Side-chain recognition between a minibinder and the phosphatase KdsC

The target was 3-deoxy-D-manno-octulosonate 8-phosphate phosphatase KdsC, shown with a sequence that may be one domain of it: MAHISFEQISTFVFDVDGVLTDGTILVLENGLQARRMSIRDGYALQLAVRKDYHVLVISGAAASPVVDRLSKLGITEIHMGVSNKWELLRQYLHTHSISPAEVLFMGDDMPDYEVMTRVGLPACPADAIEDIAAISLYRSGLPGGAGCVRDVIEKVMRSRGHWMHESAVNSR

The starting binder had 64 residues: MIEELKELIKDGSAKFYSDDPNGTDYYYFLRYKNDLFFAQIDPDSEPSEEDVLEIFAKLLKLIQ

Structure prediction before any mutation:
């Protein structure tokens, strides 16, 4: 087994539920639904965008306030309601001349399975289901919604010398 | 419960804000420590800010 290498990664792709969130929905009075996300992931995402990484979010879920949050972090490739994650990603990679070998995809459940078999660095949070963990080259020690996104961004960016102070990036 | 949250907002430990990005949806956010909570409220229910704060105060208690 070769050492896990992060320095080839130019592109980050994340699922929403169970990756950017803990995969739960808080069902409250009057049909209100709420979700919880990590501020530390937001810092890492902003820095990645500012250092010219390709950052995509691809989710099968319907649009929600997540889009508003992610847009304010500077992410422009936010794709909700997606049924075929690999087809969407493949078209993006072709358009931008990015090899799948340069792509880190973090997913946590079976809708991510096919796309994760196609990318160079399939990764998962600590609490991903075992089918997904089995095809992941890197499993974060942190669970979904609790820092796994920052974990992989920081590892890649440190390996490439891109993890540094940026005065325009705040924890959000 | 809500009074504790109001004190956290007043002293800057928590931040509560809203946004209406489409002109038809009201999104509410609470930032506290490492957590960002966000929620969408059915506009037909016409909740007050106090109602939303009470919801977020309950959420904070549940995760402690």

The site centered on an exposed target strand running through Arg35 and Met37, with which the binder's third strand paired. On one side, the binder's second strand met target Pro65 and Asp68. On the other, its second helix covered target Leu26, Leu28 and Leu32. All structures and binding effects described here were computed, and none was tested by experiment. Each step was compared with the baseline, the best design up to that point.

The first step combined N34D, F38Q and Q40E, and was predicted to leave binding about the same. Binder Asp34 lost the hydrogen bonds that asparagine had made to target Ser38 and the Arg40 backbone. In exchange, binder Gln38 bonded to the target's Val66 backbone, and binder Glu40 paired its backbone with target Gln33. Gains and losses may have canceled, and the baseline stood.

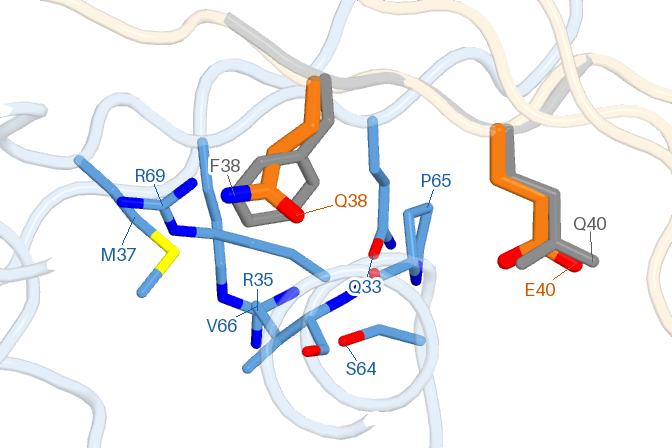
F38Q and Q40E near target Gln33, Arg35, Pro65 and Val66, with old side chains gray, new ones orange and target residues blue. Dashes in these pictures mark polar contacts in a single prediction; some don't hold up in repeat predictions, and the text doesn't count them.

Predicted binding after Y27F was about the same. Without its hydroxyl, the binder's ring lost contact with target Ser64 but still lay against Pro65 and Asp68, suggesting that the hydroxyl contributed little. Tyrosine was retained.

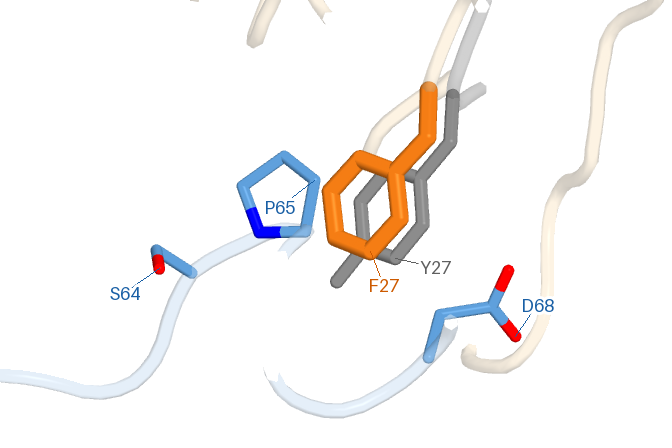
Y27F beside target Ser64, Pro65 and Asp68.

The modeled complex suggested that F38Y with L59I tightened binding. Binder Tyr38 had the same neighbors as phenylalanine: target Arg35, Met37, Pro65 and Val66. Binder Ile59 reached target Leu28 as well as Leu26, although binder Ile63 drew away from target Arg36. Wider hydrophobic contact may have helped, but neither mutation could be credited alone. Both entered the baseline.

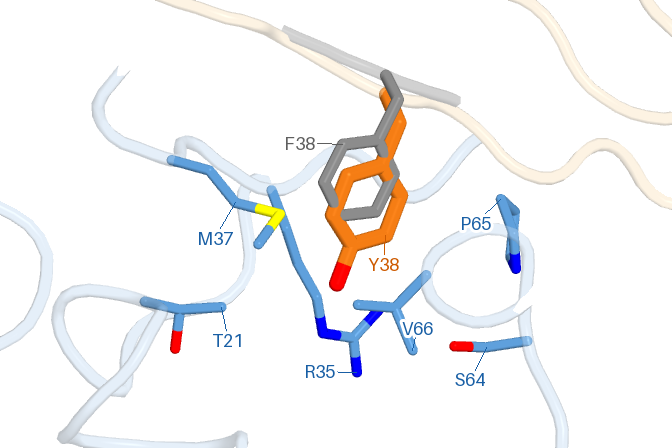
F38Y among target Arg35, Met37, Pro65 and Val66.

Together, Y27N, F29L and L36F were expected to weaken binding greatly, and no reliable arrangement of the complex emerged. The binder's rings at 27 and 29 had both rested on target Pro65, and its Leu36 had fitted against target Ile39 and Arg69. Removing those rings or crowding the leucine's space could have been responsible. The variant was set aside.

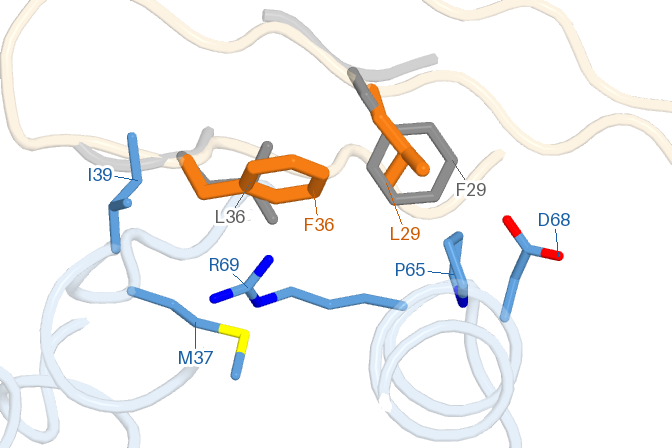
L36F and F29L with target Ile39, Pro65, Asp68 and Arg69.

Computed binding after F37H was far weaker, and the binder's placement became uncertain. Binder Phe37 had lain against target Arg36. The smaller, more polar histidine may have covered that long side chain poorly, or unsettled the binder's own core. Phenylalanine stayed.

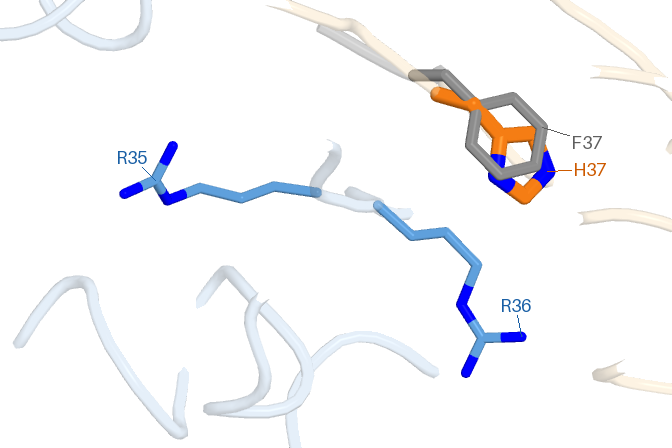
F37H next to target Arg35 and Arg36.

Modeling suggested that L36K, I59V and I63V loosened binding severely, leaving no dependable complex. Lysine put a positive charge where binder Leu36 had touched target Ile39 and the positive Arg69. The valines shortened helix side chains facing target Leu26, Leu28 and Arg36. Either repulsion or lost packing was plausible, and all three were dropped.

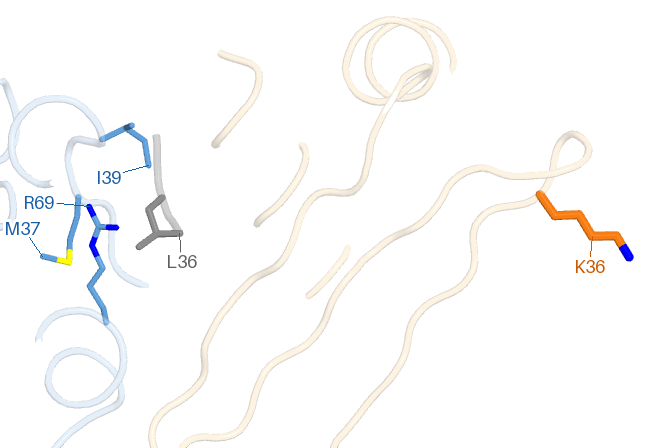
L36K, laid onto the earlier design's pose, near target Met37, Ile39 and Arg69.

R31Q was predicted to make little difference to binding. Binder Gln31 still touched target Ile39 but lost arginine's hydrogen bond to the target's Ser171 backbone. That bond appeared dispensable, though the baseline kept its arginine.

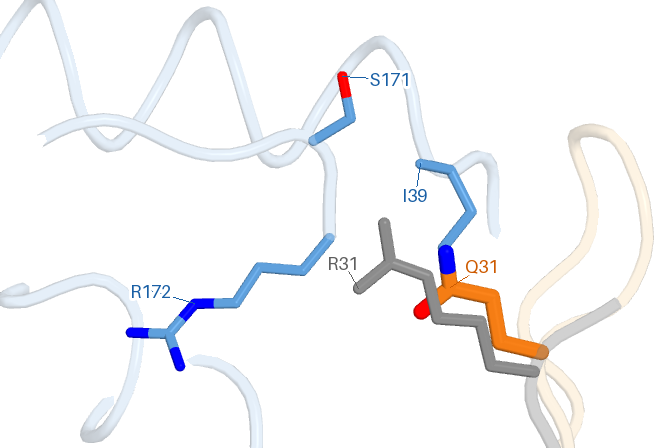
R31Q beside target Ile39, Ser171 and Arg172.

Predicted binding after I59M was stronger. Binder Met59 gave up target Leu28, kept Leu26, and extended to Ala34, Arg35 and Arg36. Nearby, binder Ile55 gained contact with target Leu26, Gln33 and Ala34. The long, flexible methionine probably filled the space between helix and target strand better than branched isoleucine. It was carried forward.

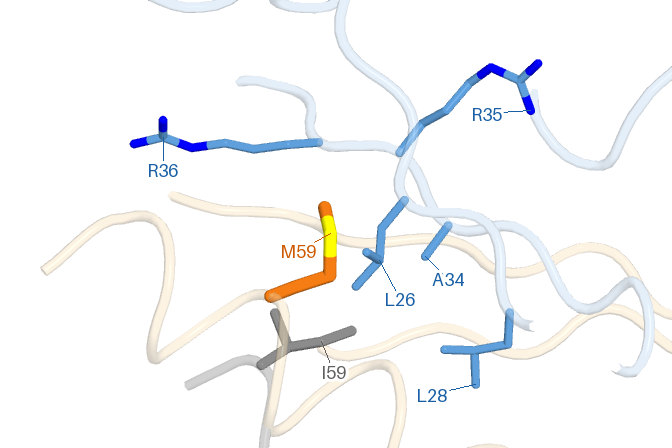
I59M among target Leu26, Leu28, Ala34, Arg35 and Arg36.

The models suggested that Y27K, Q40N and F56Y greatly loosened binding, and gave no trustworthy placement. The binder lost its ring against target Pro65 and Asp68, and its side chain at 40, beside target Ser64 and Pro65, was shortened. Binder Phe56 had only grazed target Ala34, so a hydroxyl there might have acted through the binder's fold. The causes could not be separated, and none of the mutations was kept.

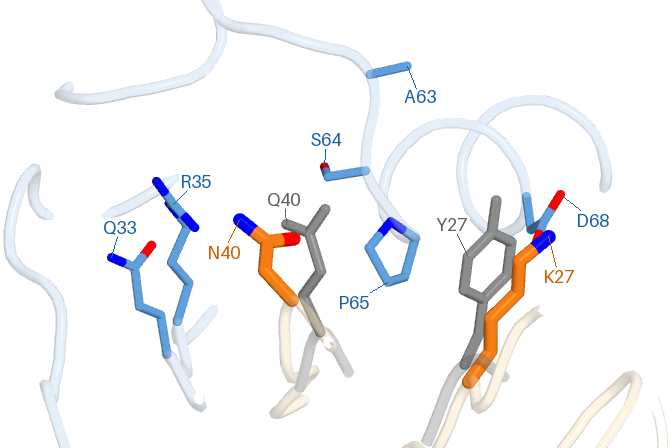
Q40N and Y27K near target Gln33, Ser64, Pro65 and Asp68.

I41A was expected to strengthen binding. Binder Ile41 had pressed against target Leu32, which alanine scarcely reached. However, binder Asp42 now formed a backbone hydrogen bond with target Gly31, while binder Ala39 met target Ala34 and binder Tyr27 met target Ser64. Removing bulk seemed to let the strands pair over a longer stretch. Ala41 joined the baseline.

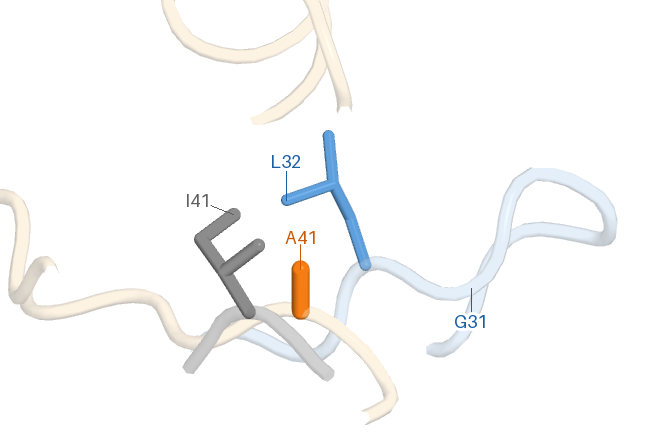
I41A beside target Gly31 and Leu32.

Computed binding after Q40E was essentially unchanged. Like glutamine, binder Glu40 paired its backbone with target Gln33 and touched Pro65. Its charge found no partner in this model, and the mutation was not adopted at this step.

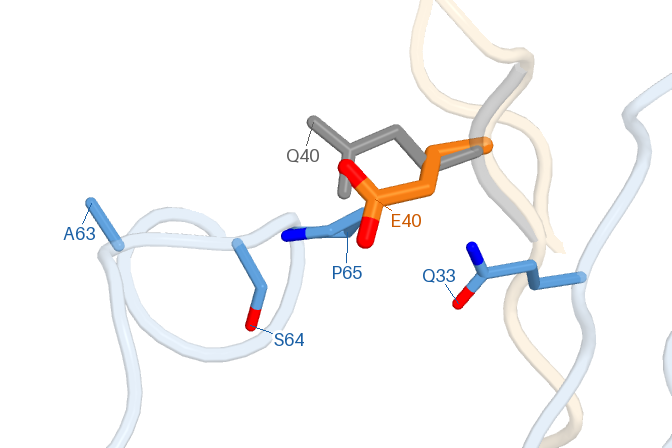
Q40E near target Gln33, Ser64 and Pro65.

The modeled complex suggested that Y27T, D42N and I63Q loosened binding markedly. Binder Thr27 touched target Pro65 but no longer Ser64 or Asp68, and binder Phe29 lost Pro65 and Asp68 on the target. Binder Asn42 lacked the backbone bond to target Gly31. A new hydrogen bond from binder Gln63 to target Arg36 apparently could not offset these losses, and the baseline held.

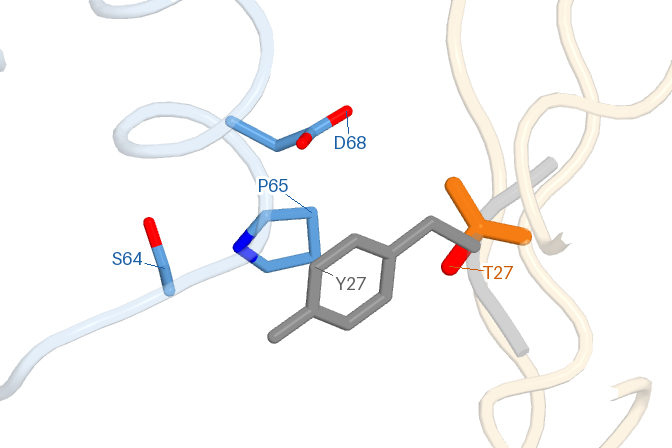
Y27T beside target Ser64, Pro65 and Asp68.

The prediction for Y27W was that binding stayed much the same. The binder's larger ring covered target Ser64, Pro65 and Asp68 as tyrosine had, while binder Asn34 lost hydrogen bonds to target Ser38 and Arg40. Position 27 thus seemed to accept aromatic rings of different sizes. Tyrosine remained.

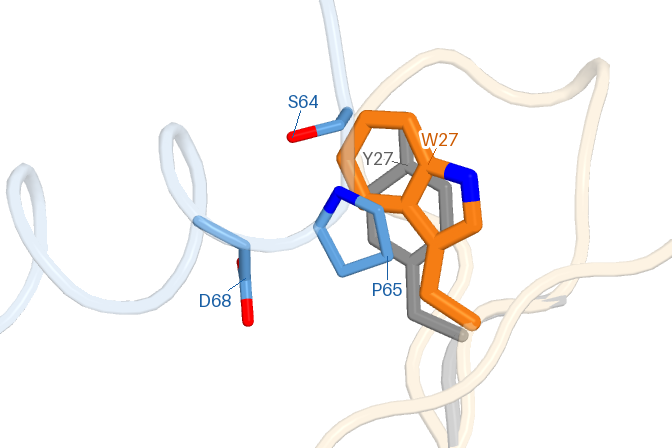
Y27W against target Ser64, Pro65 and Asp68.

Predicted binding after M59Q and L62E was far weaker, with no well-defined complex. Binder Met59 and Leu62 had both covered target Leu26. Polar replacements would be costly to bury against a leucine, which may explain the result, though their separate shares were unknown. Both were discarded.

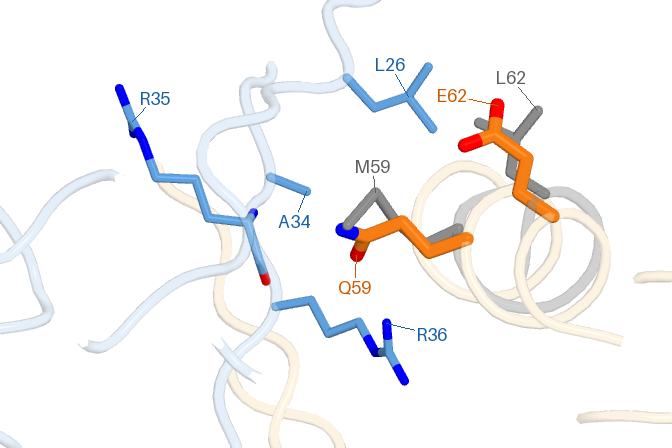
M59Q and L62E near target Leu26, Ala34, Arg35 and Arg36.

The modeled complex suggested that N34D, Y38L and Q40E tightened binding. Binder Asp34 traded hydrogen bonds for a salt bridge with target Arg40, and binder Glu40 formed one with target Arg35. Binder Leu38 stopped packing against target Arg35, though it kept their backbone bond, and reached Arg69 while retaining Met37, Pro65 and Val66. The same acids had brought no gain alongside Gln38, nor had Q40E alone, so leucine may have helped directly or by freeing Arg35 to meet the glutamate. All three were carried forward.

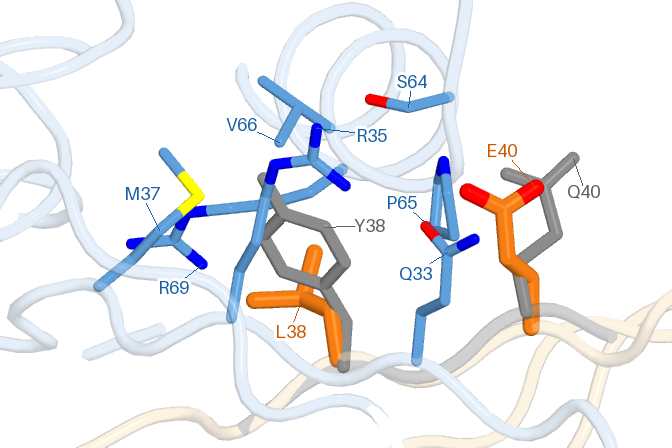
Y38L and Q40E among target Arg35, Met37, Pro65, Val66 and Arg69.

D20Y with L38Q was expected to weaken binding greatly. Binder position 20 made no steady target contact with either residue. Binder Gln38 lost target Arg69, packed against Arg35 and bonded to the Val66 backbone. A polar amide may have suited this largely nonpolar pocket less than leucine, but glutamine had been tolerated in the first step, and an indirect effect of D20Y remained possible. Neither was kept.

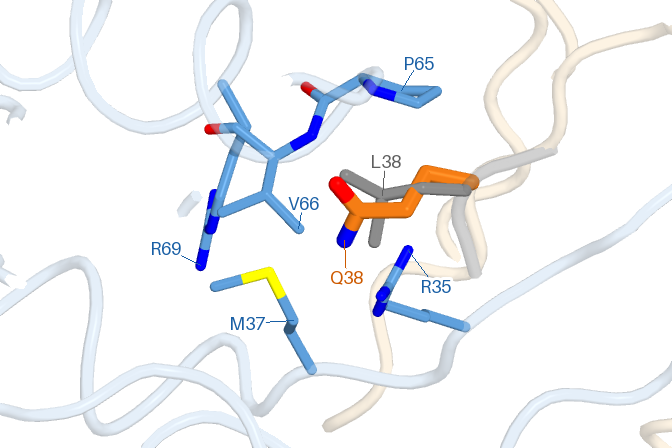
L38Q among target Arg35, Met37, Pro65, Val66 and Arg69.

Computed binding after D34Y was far weaker. Binder Tyr34 kept the backbone bond to target Ile39 but could not form the salt bridge with Arg40. The binder also lost its contacts with target Pro65 through Phe29, Ser171 through Arg31 and Ile39 through Leu36, while gaining others elsewhere. Since neutral asparagine had served earlier, the ring's bulk may have mattered as well as the lost charge. Aspartate stayed.

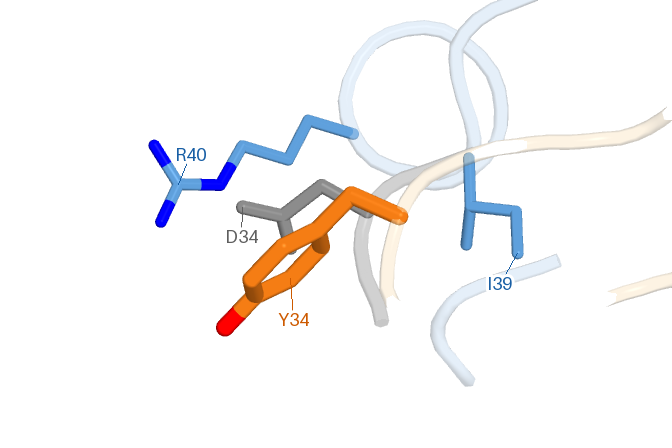
D34Y beside target Ile39 and Arg40.

Modeling suggested that F29Y did not appreciably change binding. Binder Tyr29 made a hydrogen bond to target Asp68 but ceased to rest on Pro65, and binder Leu38 lost target Val66. The polar gain seemed to balance the lost packing, and phenylalanine was retained.

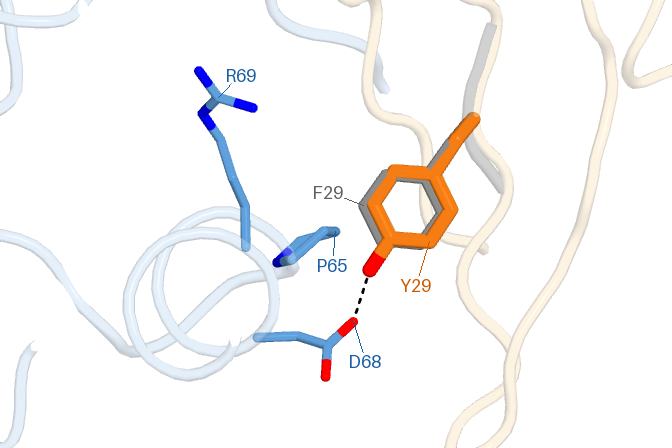
F29Y near target Pro65, Asp68 and Arg69.

I55L was predicted to leave binding about the same. Binder Leu55 still covered target Leu26, Leu28, Leu32 and Ala34, losing Gln33, while binder Lys58 and Met59 slipped from target Leu28 and Arg36, respectively. This broad hydrophobic patch appeared to accept either isomer, and isoleucine stayed.

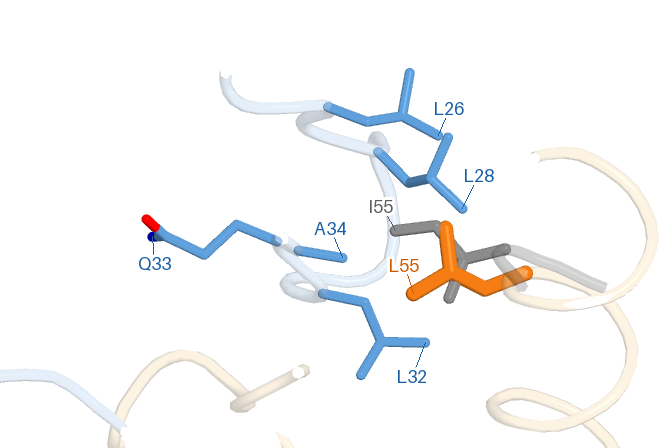
I55L among target Leu26, Leu28, Leu32, Gln33 and Ala34.

The best design overall carried N34D, F38L, Q40E, I41A and L59M relative to the start. It was predicted to bind far better, with a confidently modeled interface, and its sequence was: MIEELKELIKDGSAKFYSDDPNGTDYYYFLRYKDDLFLAEADPDSEPSEEDVLEIFAKMLKLIQ

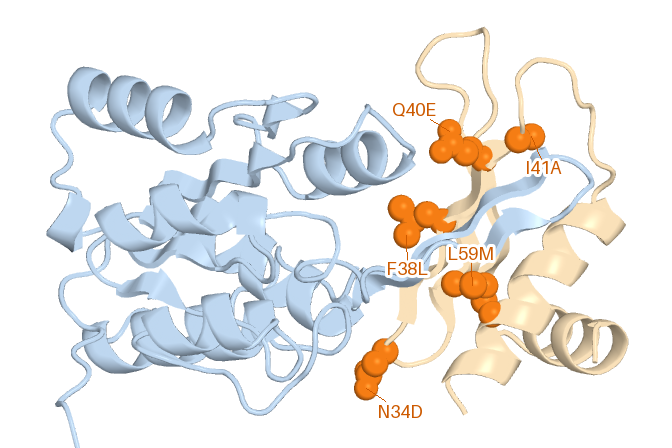
The whole final complex, with the target pale blue, the binder pale orange and side chains that differ from the start as orange spheres.

The predictions favored a binder that paired its backbone with the target from Gly31 to Ile39, with a small residue at binder position 41 apparently letting that pairing extend. Along the binder's strand, they favored leucine at 36 against target Ile39 and Arg69, phenylalanine at 37 against Arg36, and leucine at 38 against Met37, Pro65 and Val66. Acids at binder positions 34, 35 and 40 matched target Arg40, Arg36 and Arg35, although the support for Asp34, Leu38 and Glu40 came mainly from their combination.

On the flanks, the predictions favored aromatic rings at binder positions 27 and 29, near target Pro65 and Asp68, and a hydrophobic helix face over the target's leucines, with isoleucine or leucine at binder position 55, methionine at 59 and leucine at 62. The clearest things to avoid in the binder were tyrosine at 34 and histidine at 37. Nonaromatic residues at 27, lysine or phenylalanine at 36, and polar residues at 59 and 62 were also suspect, but each had been tried only in combination with other mutations.